Student: The target is a bacterial LexA repressor DNA-binding domain-containing protein: MDCKNKCGGSKKALTEEQKKVLKAMAGLTDPSPCKDIAAAAGLESKSVSCRLRSLKNKGYVDSPQRCRYMITEAGRSAAADAE

The starting minibinder is: GIEMLRILINRARKVKDIEKFKEIAKIFVENAKEFYGLLDENDKDKLEEVYIYAYYGDDDDDDDESEDSRERYRKEIYGIMLDLYEAVKKKVNQ

Here is the predicted structure of the unmutated complex.
Amino acid sequence: MDCKNKCGGSKKALTEEQKKVLKAMAGLTDPSPCKDIAAAAGLESKSVSCRLRSLKNKGYVDSPQRCRYMITEAGRSAAADAE
Amino acid sequence: GIEMLRILINRARKVKDIEKFKEIAKIFVENAKEFYGLLDENDKDKLEEVYIYAYYGDDDDDDDESEDSRERYRKEIYGIMLDLYEAVKKKVNQ
């Protein structure tokens, strides 16, 4: 099978900004707009927007409402591993 | 005016070129700003997201983003623009 070889699936590839965003989101209880996540992470909204898109593609972030984002179970595990 | 927003929505719906779509999104944001005082907080958040996309927004070089992923995001931005147009249209017609 193709698989689990070392294709792009290694999650050690999270950038420092991706880690900061994900960790900040682990502390938020409700789906939050990009600006609130940026404030929690200490980053600019424009940087966070790109990271949210990337994290969503990885399955670590979900967008249950337009312009609102929340961490997934996989995201919580990834945030814990990045500490 | 609102007629410009309508024209831009119609053009954005038909465009598949990312560069041209971003150009339309920029013009949309600049025209939507005149209605800022009519927008509720959710719609203001929507405007901000389109603004970031239009001016800063889809350079995800390090994560090797697929063309399918870029296309989904462009369609999401189009949906947000349509929501904004509908919100402005409703407020103006009141």

Tutor: Every structure and outcome here is a computed prediction, with nothing measured in the lab.

Student: Taking that binder as the reference, what does Glu48→Val/Ile52→Glu/Glu65→Asp/Arg70→Leu do?

Tutor: It comes out behind in the prediction. In binder helix 3, Ile52 packs against target Ser45, Lys46 and Ser49. Glutamate adds hydrogen bonds but gives up Ser49, so this patch may prefer a nonpolar side chain. Loop residue 65 keeps its salt bridge to target Arg53, and positions 48 and 70 make little contact either way.

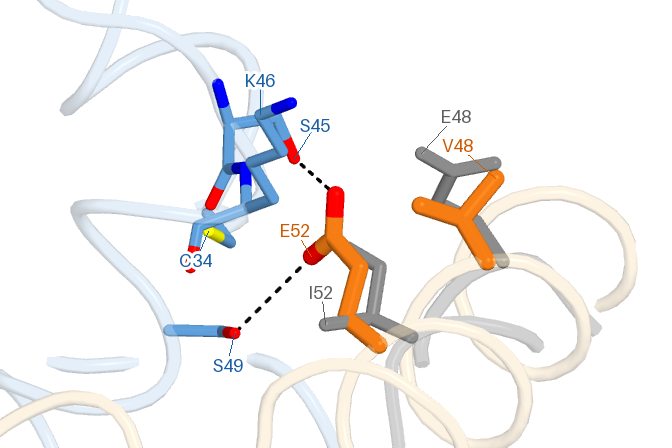
Ile52→Glu and Glu48→Val near target Ser45, Lys46 and Ser49, with old side chains gray, new ones orange and target residues blue. Dashes in these pictures mark polar contacts in a single prediction; the text goes by what most predictions agree on, which may be fewer bonds.

Student: And Glu41→Arg/Asp45→Arg, in helix 3?

Tutor: That mutant is far less likely to bind, by the model, and has no reliable placement. Binder Asp45 forms salt bridges with target Lys35 and Arg68, while Glu41 grazes Lys35. Arginines facing these positive residues probably repel them.

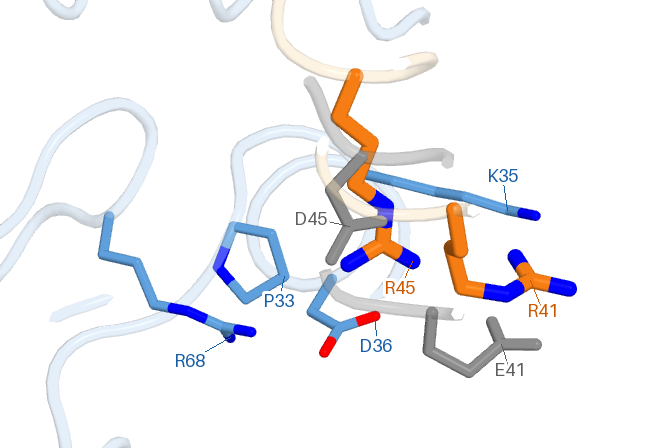
Asp45→Arg and Glu41→Arg near target Lys35 and Arg68.

Student: What about Ile52→Ala/Glu65→Ile/Ser69→Lys/Arg70→Lys?

Tutor: It is predicted to be very harmful. Alanine only brushes target Ser49, leaving most of isoleucine's packing undone, and Ile65 cannot pair with target Arg53. In binder helix 4, Lys69 rests on target Asn57 where serine made a hydrogen bond, and Lys70 has no lasting contact. Several losses may add up here.

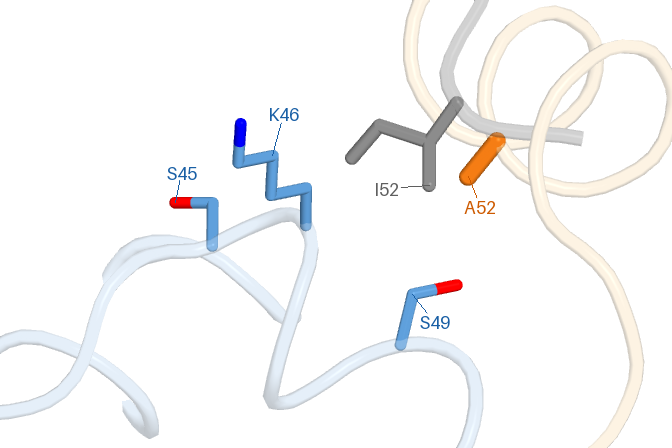
Ile52→Ala beside target Ser45, Lys46 and Ser49.

Student: How does Glu49→Gln/Asp58→Glu/Glu65→Met/Asp83→Gly fare?

Tutor: It falls far behind in the prediction, with no trustworthy bound structure. In the reference, Glu49 in helix 3 packs on target Cys67 and hydrogen-bonds to Tyr69. Binder Glu65 pairs with target Arg53, and Asp83 in helix 4 with Arg66, while loop residue Asp58 has no steady partner. Removing so much negative charge opposite a basic surface is a plausible cause.

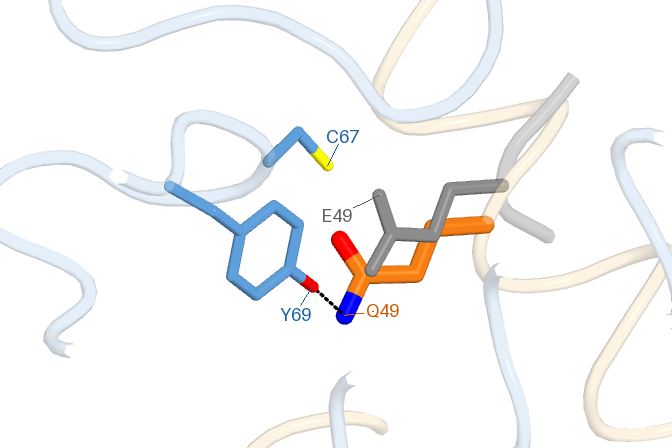
Glu49→Gln beside target Cys67 and Tyr69.

Student: What happens with Asp45→Glu/Arg70→Asp?

Tutor: The model finds it less likely to bind. Glu45 keeps target Arg68 but lies against Pro33 and loses Lys35. Binder Asp70 gains a salt bridge to target Arg53, yet the pair still loses. I infer that length matters at 45, as well as charge.

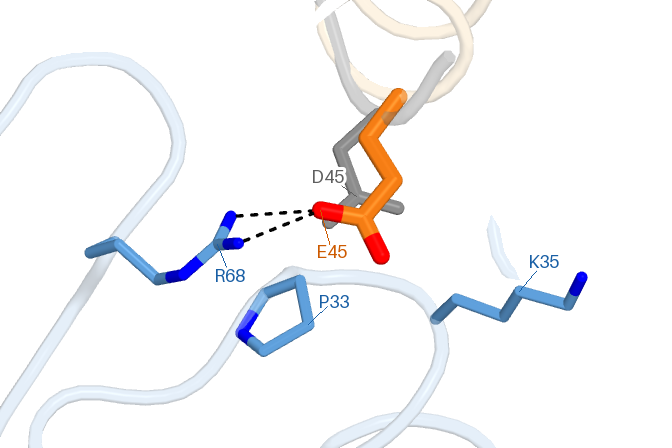
Asp45→Glu among target Pro33, Lys35 and Arg68.

Student: And Asp45→Trp/Arg70→Trp/Tyr73→Asp/Asp83→Tyr?

Tutor: This is predicted to do great harm, and the binder's position becomes uncertain. Bulky aromatics replace the acids that pair with target Lys35, Arg68 and Arg66. Helix 4 also gives up the Tyr73 ring that lies on target Arg53. No single substitution can be blamed.

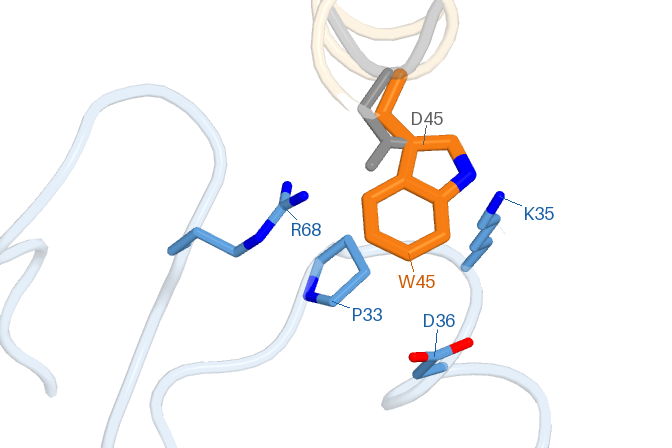
Asp45→Trp near target Lys35 and Arg68, with the mutant laid onto the reference's pose.

Student: What does Asp63→Asn/Tyr73→Glu do?

Tutor: The prediction puts it behind. Glu73 still packs on target Arg53 and adds a salt bridge. In the binder loop, however, neutral Asn63 loses the pairing with target Lys58, and Asp60 lets go of target Ser54. Those losses may outweigh the gain.

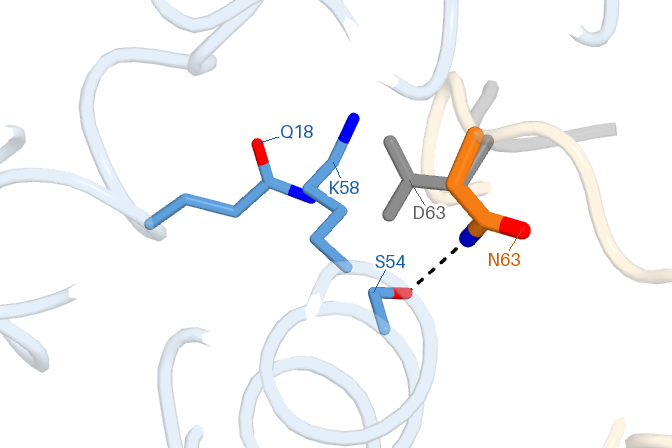
Asp63→Asn near target Ser54 and Lys58.

Student: How about Glu49→Met/Glu65→Leu/Tyr73→Phe/Gly79→Asp?

Tutor: Together they are predicted to be harmless, with no real gain, so the reference stays. Met49 keeps target Cys67 but loses the hydrogen bond to Tyr69. Binder Leu65 and Phe73 both pack on target Arg53. In helix 4, Asp79 makes a salt bridge to target Arg66 in place of glycine's backbone hydrogen bond, perhaps offsetting the lost polar contacts.

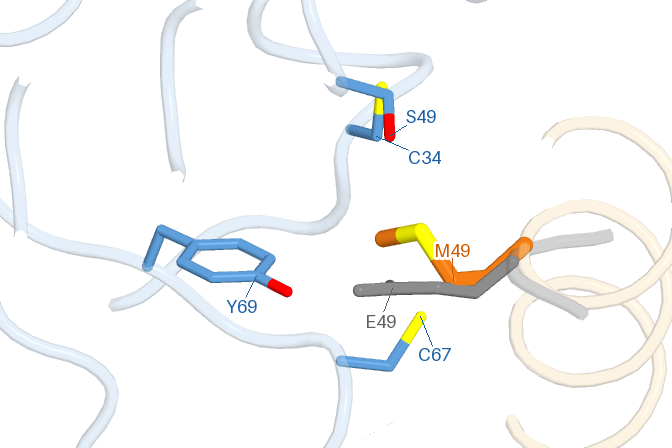
Glu49→Met beside target Cys67 and Tyr69.

Student: And Asp59→Tyr/Asp60→Tyr/Glu67→Ala/Tyr73→Asn?

Tutor: It comes out ahead in the prediction and becomes the reference. Asn73 still packs on target Arg53, and its amide adds a hydrogen bond to Asn57. The loop tyrosines only skim the target, with position 60 losing its bond to Ser54, and Ala67 in helix 4 has no steady contact. Binder Asp61 gains a salt bridge to target Arg51, while Gly79 loses its backbone bond. Asn73 is a plausible contributor, but it is not isolated.

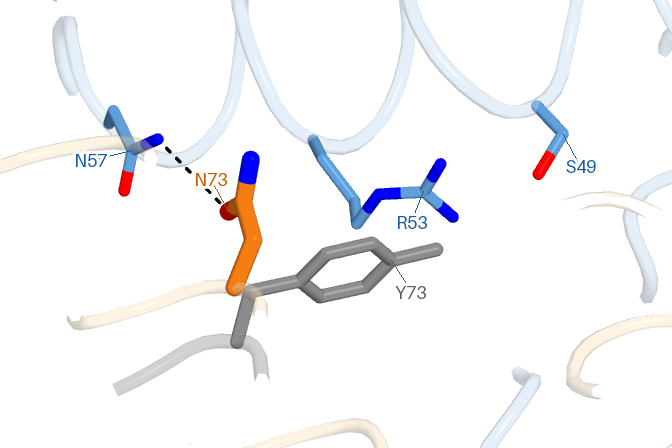
Tyr73→Asn beside target Arg53 and Asn57.

Student: What comes of Asn42→Gln/Ile80→Thr?

Tutor: The pair is predicted to be helpful and is carried forward, though the contacts don't explain why. In helix 3, Gln42 loses asparagine's hydrogen bond to target Arg68. In helix 4, the smaller Thr80 keeps target Arg66 but leaves Cys67. Binder Lys46 now also packs on that arginine.

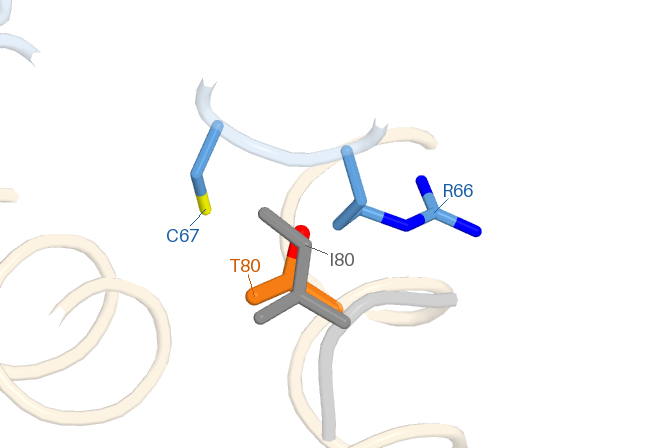
Ile80→Thr beside target Arg66 and Cys67.

Student: On that reference, what about Asp45→Glu/Asp83→Val?

Tutor: It is much less likely to bind, by the model. Glu45 again trades target Lys35 for Pro33, and valine cannot form a salt bridge with target Arg66. Binder Glu48 and Ile52 also lose target Ser45. Both mutants with Glu45 lose, which suggests aspartate fits better, although each has another substitution.

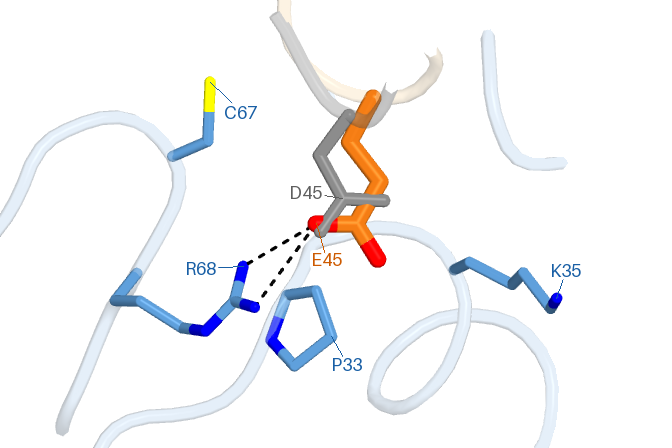
Asp45→Glu near target Pro33, Lys35 and Arg68.

Student: And Glu65→Leu/Glu76→Lys?

Tutor: It lands far behind in the prediction, without a dependable bound arrangement. In the reference, Glu65 hydrogen-bonds to target Ser54, and Glu76 in helix 4 has a salt bridge to target Lys56 and a backbone hydrogen bond with Arg66. Leu65 appeared in an earlier harmless mutant, so I mainly suspect repulsion from the charge reversal at 76.

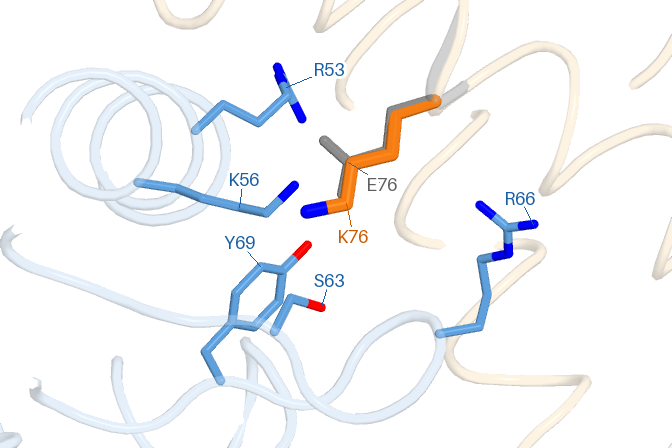
Glu76→Lys near target Arg53, Lys56 and Arg66, with the mutant laid onto the reference's pose.

Student: What does Asp61→Ala/Glu76→Asp do?

Tutor: The prediction is about level, so the reference is unchanged. Asp76 keeps glutamate's contacts and also pairs with target Arg53. In the loop, Ala61 gives up target Thr15 and the salt bridge to Arg51, while binder Tyr60 picks up target Glu44, Lys46 and Ser47. Gains and losses may cancel, and either acid seems workable at 76.

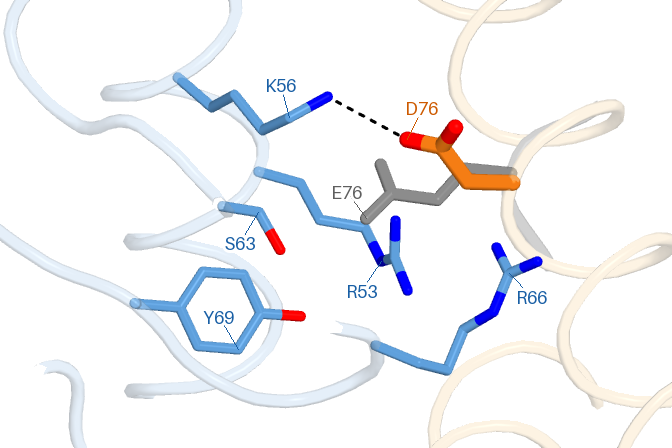
Glu76→Asp near target Arg53, Lys56 and Arg66.

Student: How does Asp45→Ser/Ile52→Val fare?

Tutor: These are predicted to be severely harmful, leaving no convincing pose. Serine has no charge to offer target Lys35 and Arg68, and valine has less reach toward target Ser45, Lys46 and Ser49. Two modest-looking substitutions probably loosen helix 3 at separate places.

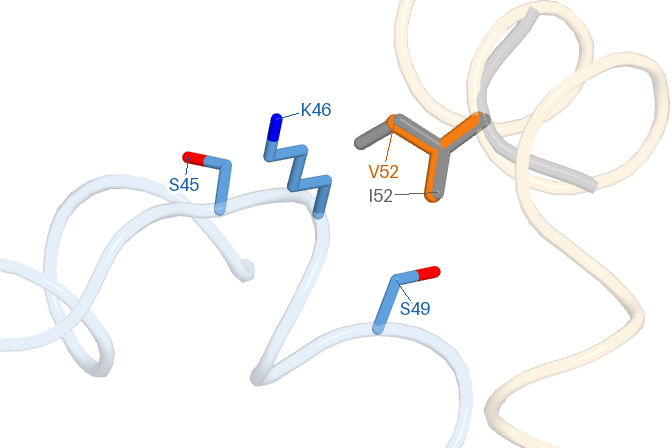
Ile52→Val near target Ser45, Lys46 and Ser49, with the mutant laid onto the reference's pose.

Student: And Tyr59→Glu/Ala67→Glu?

Tutor: The mutant trails the reference in the prediction. Tyr59 only grazes target Cys50 and Arg51, and neither new glutamate finds a steady partner. Neighboring loop contacts shift, and binder Glu48 loses its hydrogen bond to target Ser45. The cause is unclear, but extra negative charge is evidently not enough.

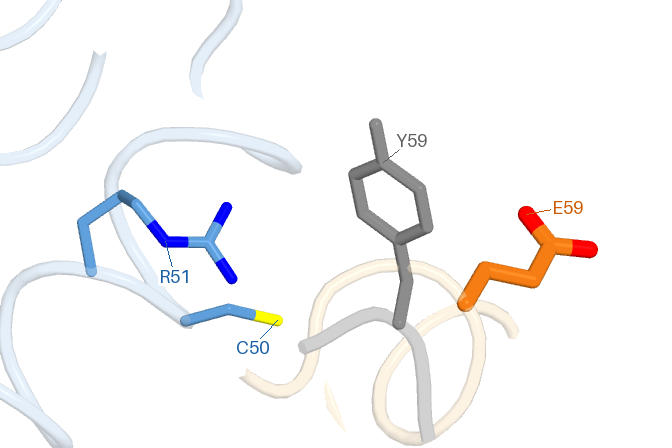
Tyr59→Glu near target Cys50 and Arg51.

Student: What about Asn73→Leu/Gly79→Gln?

Tutor: By the model, binding becomes far less likely. Leucine keeps the packing on target Arg53 but cannot hydrogen-bond to Asn57. Gln79 rests on target Arg66, while binder Ile52 loses target Ser49. The missing amide at 73 may matter, although phenylalanine was tolerated there in an earlier combination, so Gln79 could share the blame.

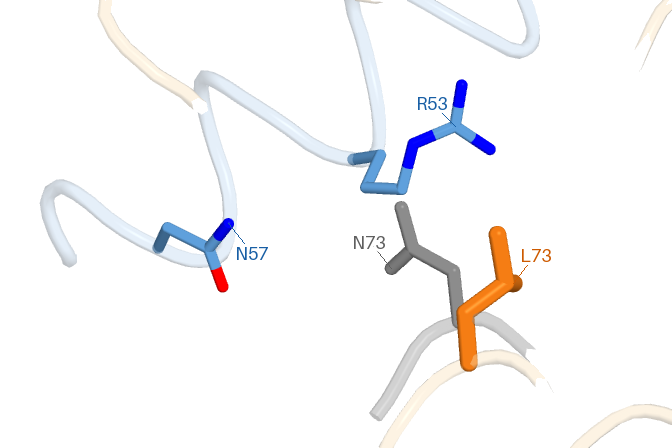
Asn73→Leu beside target Arg53 and Asn57.

Student: What happens with Lys46→Met/Ser69→Ala?

Tutor: It comes out ahead in the prediction and takes over as the reference. In helix 3, Met46 packs on target Arg66 and Cys67 as lysine did, but without a positive charge beside the arginine, which may ease repulsion. Ala69 packs on target Asn57, which serine had only been brushing. Binder Gln42 gains hydrogen bonds to target Arg68 and the Arg66 backbone, and Gly79 recovers its backbone bond to Arg66. The two substitutions share the credit.

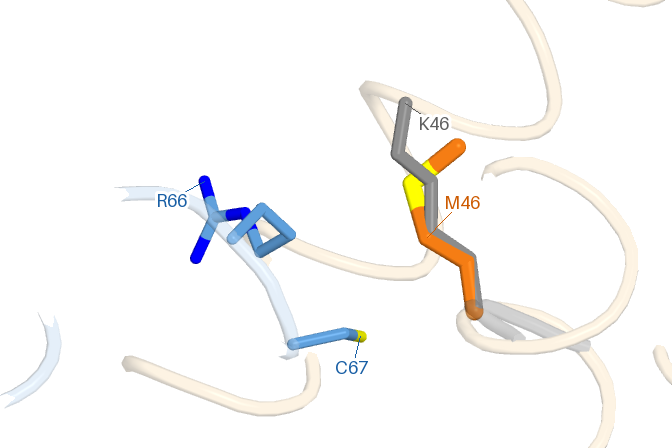
Lys46→Met beside target Arg66 and Cys67.

Student: And Glu49→Asp/Ile52→Pro?

Tutor: That is predicted to be harmful. The shorter Asp49 keeps its hydrogen bond to target Tyr69 but no longer packs on it. Pro52 loses target Ser45, and binder Tyr56 comes off target Lys46. Proline also lacks a backbone NH, so it may distort helix 3.

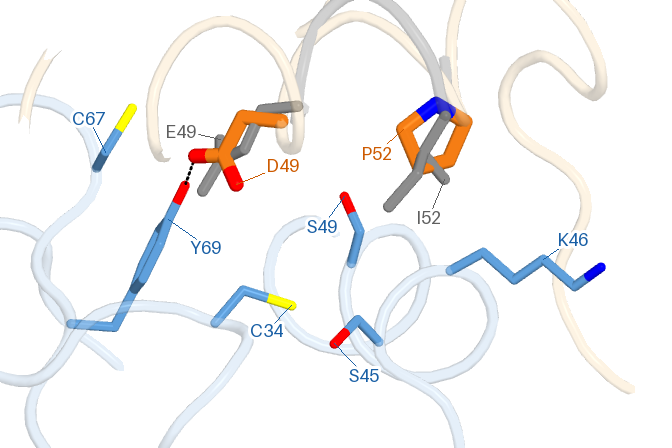
Glu49→Asp and Ile52→Pro near target Ser45, Lys46, Cys67 and Tyr69.

Student: How about Glu34→Lys/Asp58→Val?

Tutor: It finishes behind in the prediction. Position 34, in helix 2, has no steady target contact before or after. Asp58 pairs with target Arg53 in this reference, and valine cannot. Binder Asp61 also loses its packing on target Thr15 and its salt bridge to Arg51, so the loop's hold probably suffers.

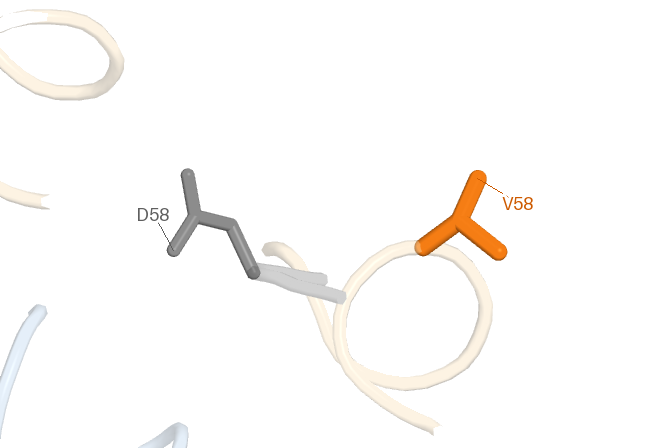
Asp58→Val, with the old binder laid onto the new pose and no target residue close enough to draw.

Student: Which design is best overall?

Tutor: The one carrying Asn42→Gln/Lys46→Met/Asp59→Tyr/Asp60→Tyr/Glu67→Ala/Ser69→Ala/Tyr73→Asn/Ile80→Thr. It is far ahead of the start in the prediction, with a confidently modelled interface.

Its sequence is: GIEMLRILINRARKVKDIEKFKEIAKIFVENAKEFYGLLDEQDKDMLEEVYIYAYYGDYYDDDDESADARERNRKEIYGTMLDLYEAVKKKVNQ

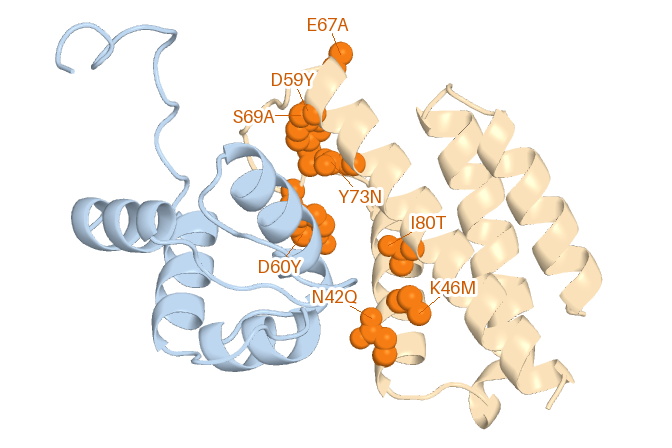
The whole final complex, with the target pale blue, the binder pale orange and side chains that differ from the start as orange spheres.

Student: So what does this target want from a binder?

Tutor: The predictions favor well-placed acids facing its lysines and arginines. That means Asp45 for target Lys35 and Arg68, an acid at 76 for Lys56, and Asp83 for Arg66. In the binder loop, Asp58 serves target Arg53 and Asp61 serves Arg51, though the latter can be lost in a harmless combination.

They also favor close packing. Ile52 covers target Ser45, Lys46 and Ser49, Tyr56 lies on Lys46, and uncharged Met46 and Thr80 sit against Arg66. Binder Glu49 meets target Cys67 and Tyr69, and a small Ala69 fits against Asn57. Amides supply hydrogen bonds, from binder Gln42 to target Arg66 and Arg68, and from binder Asn73 to target Asn57.

The predictions argue against positive charge at binder positions 45 and 76, against replacing Asp45, Ile52 or Asp83, and against adding acids that have no partner. Since every mutant combines substitutions, each preference for a single position remains an inference.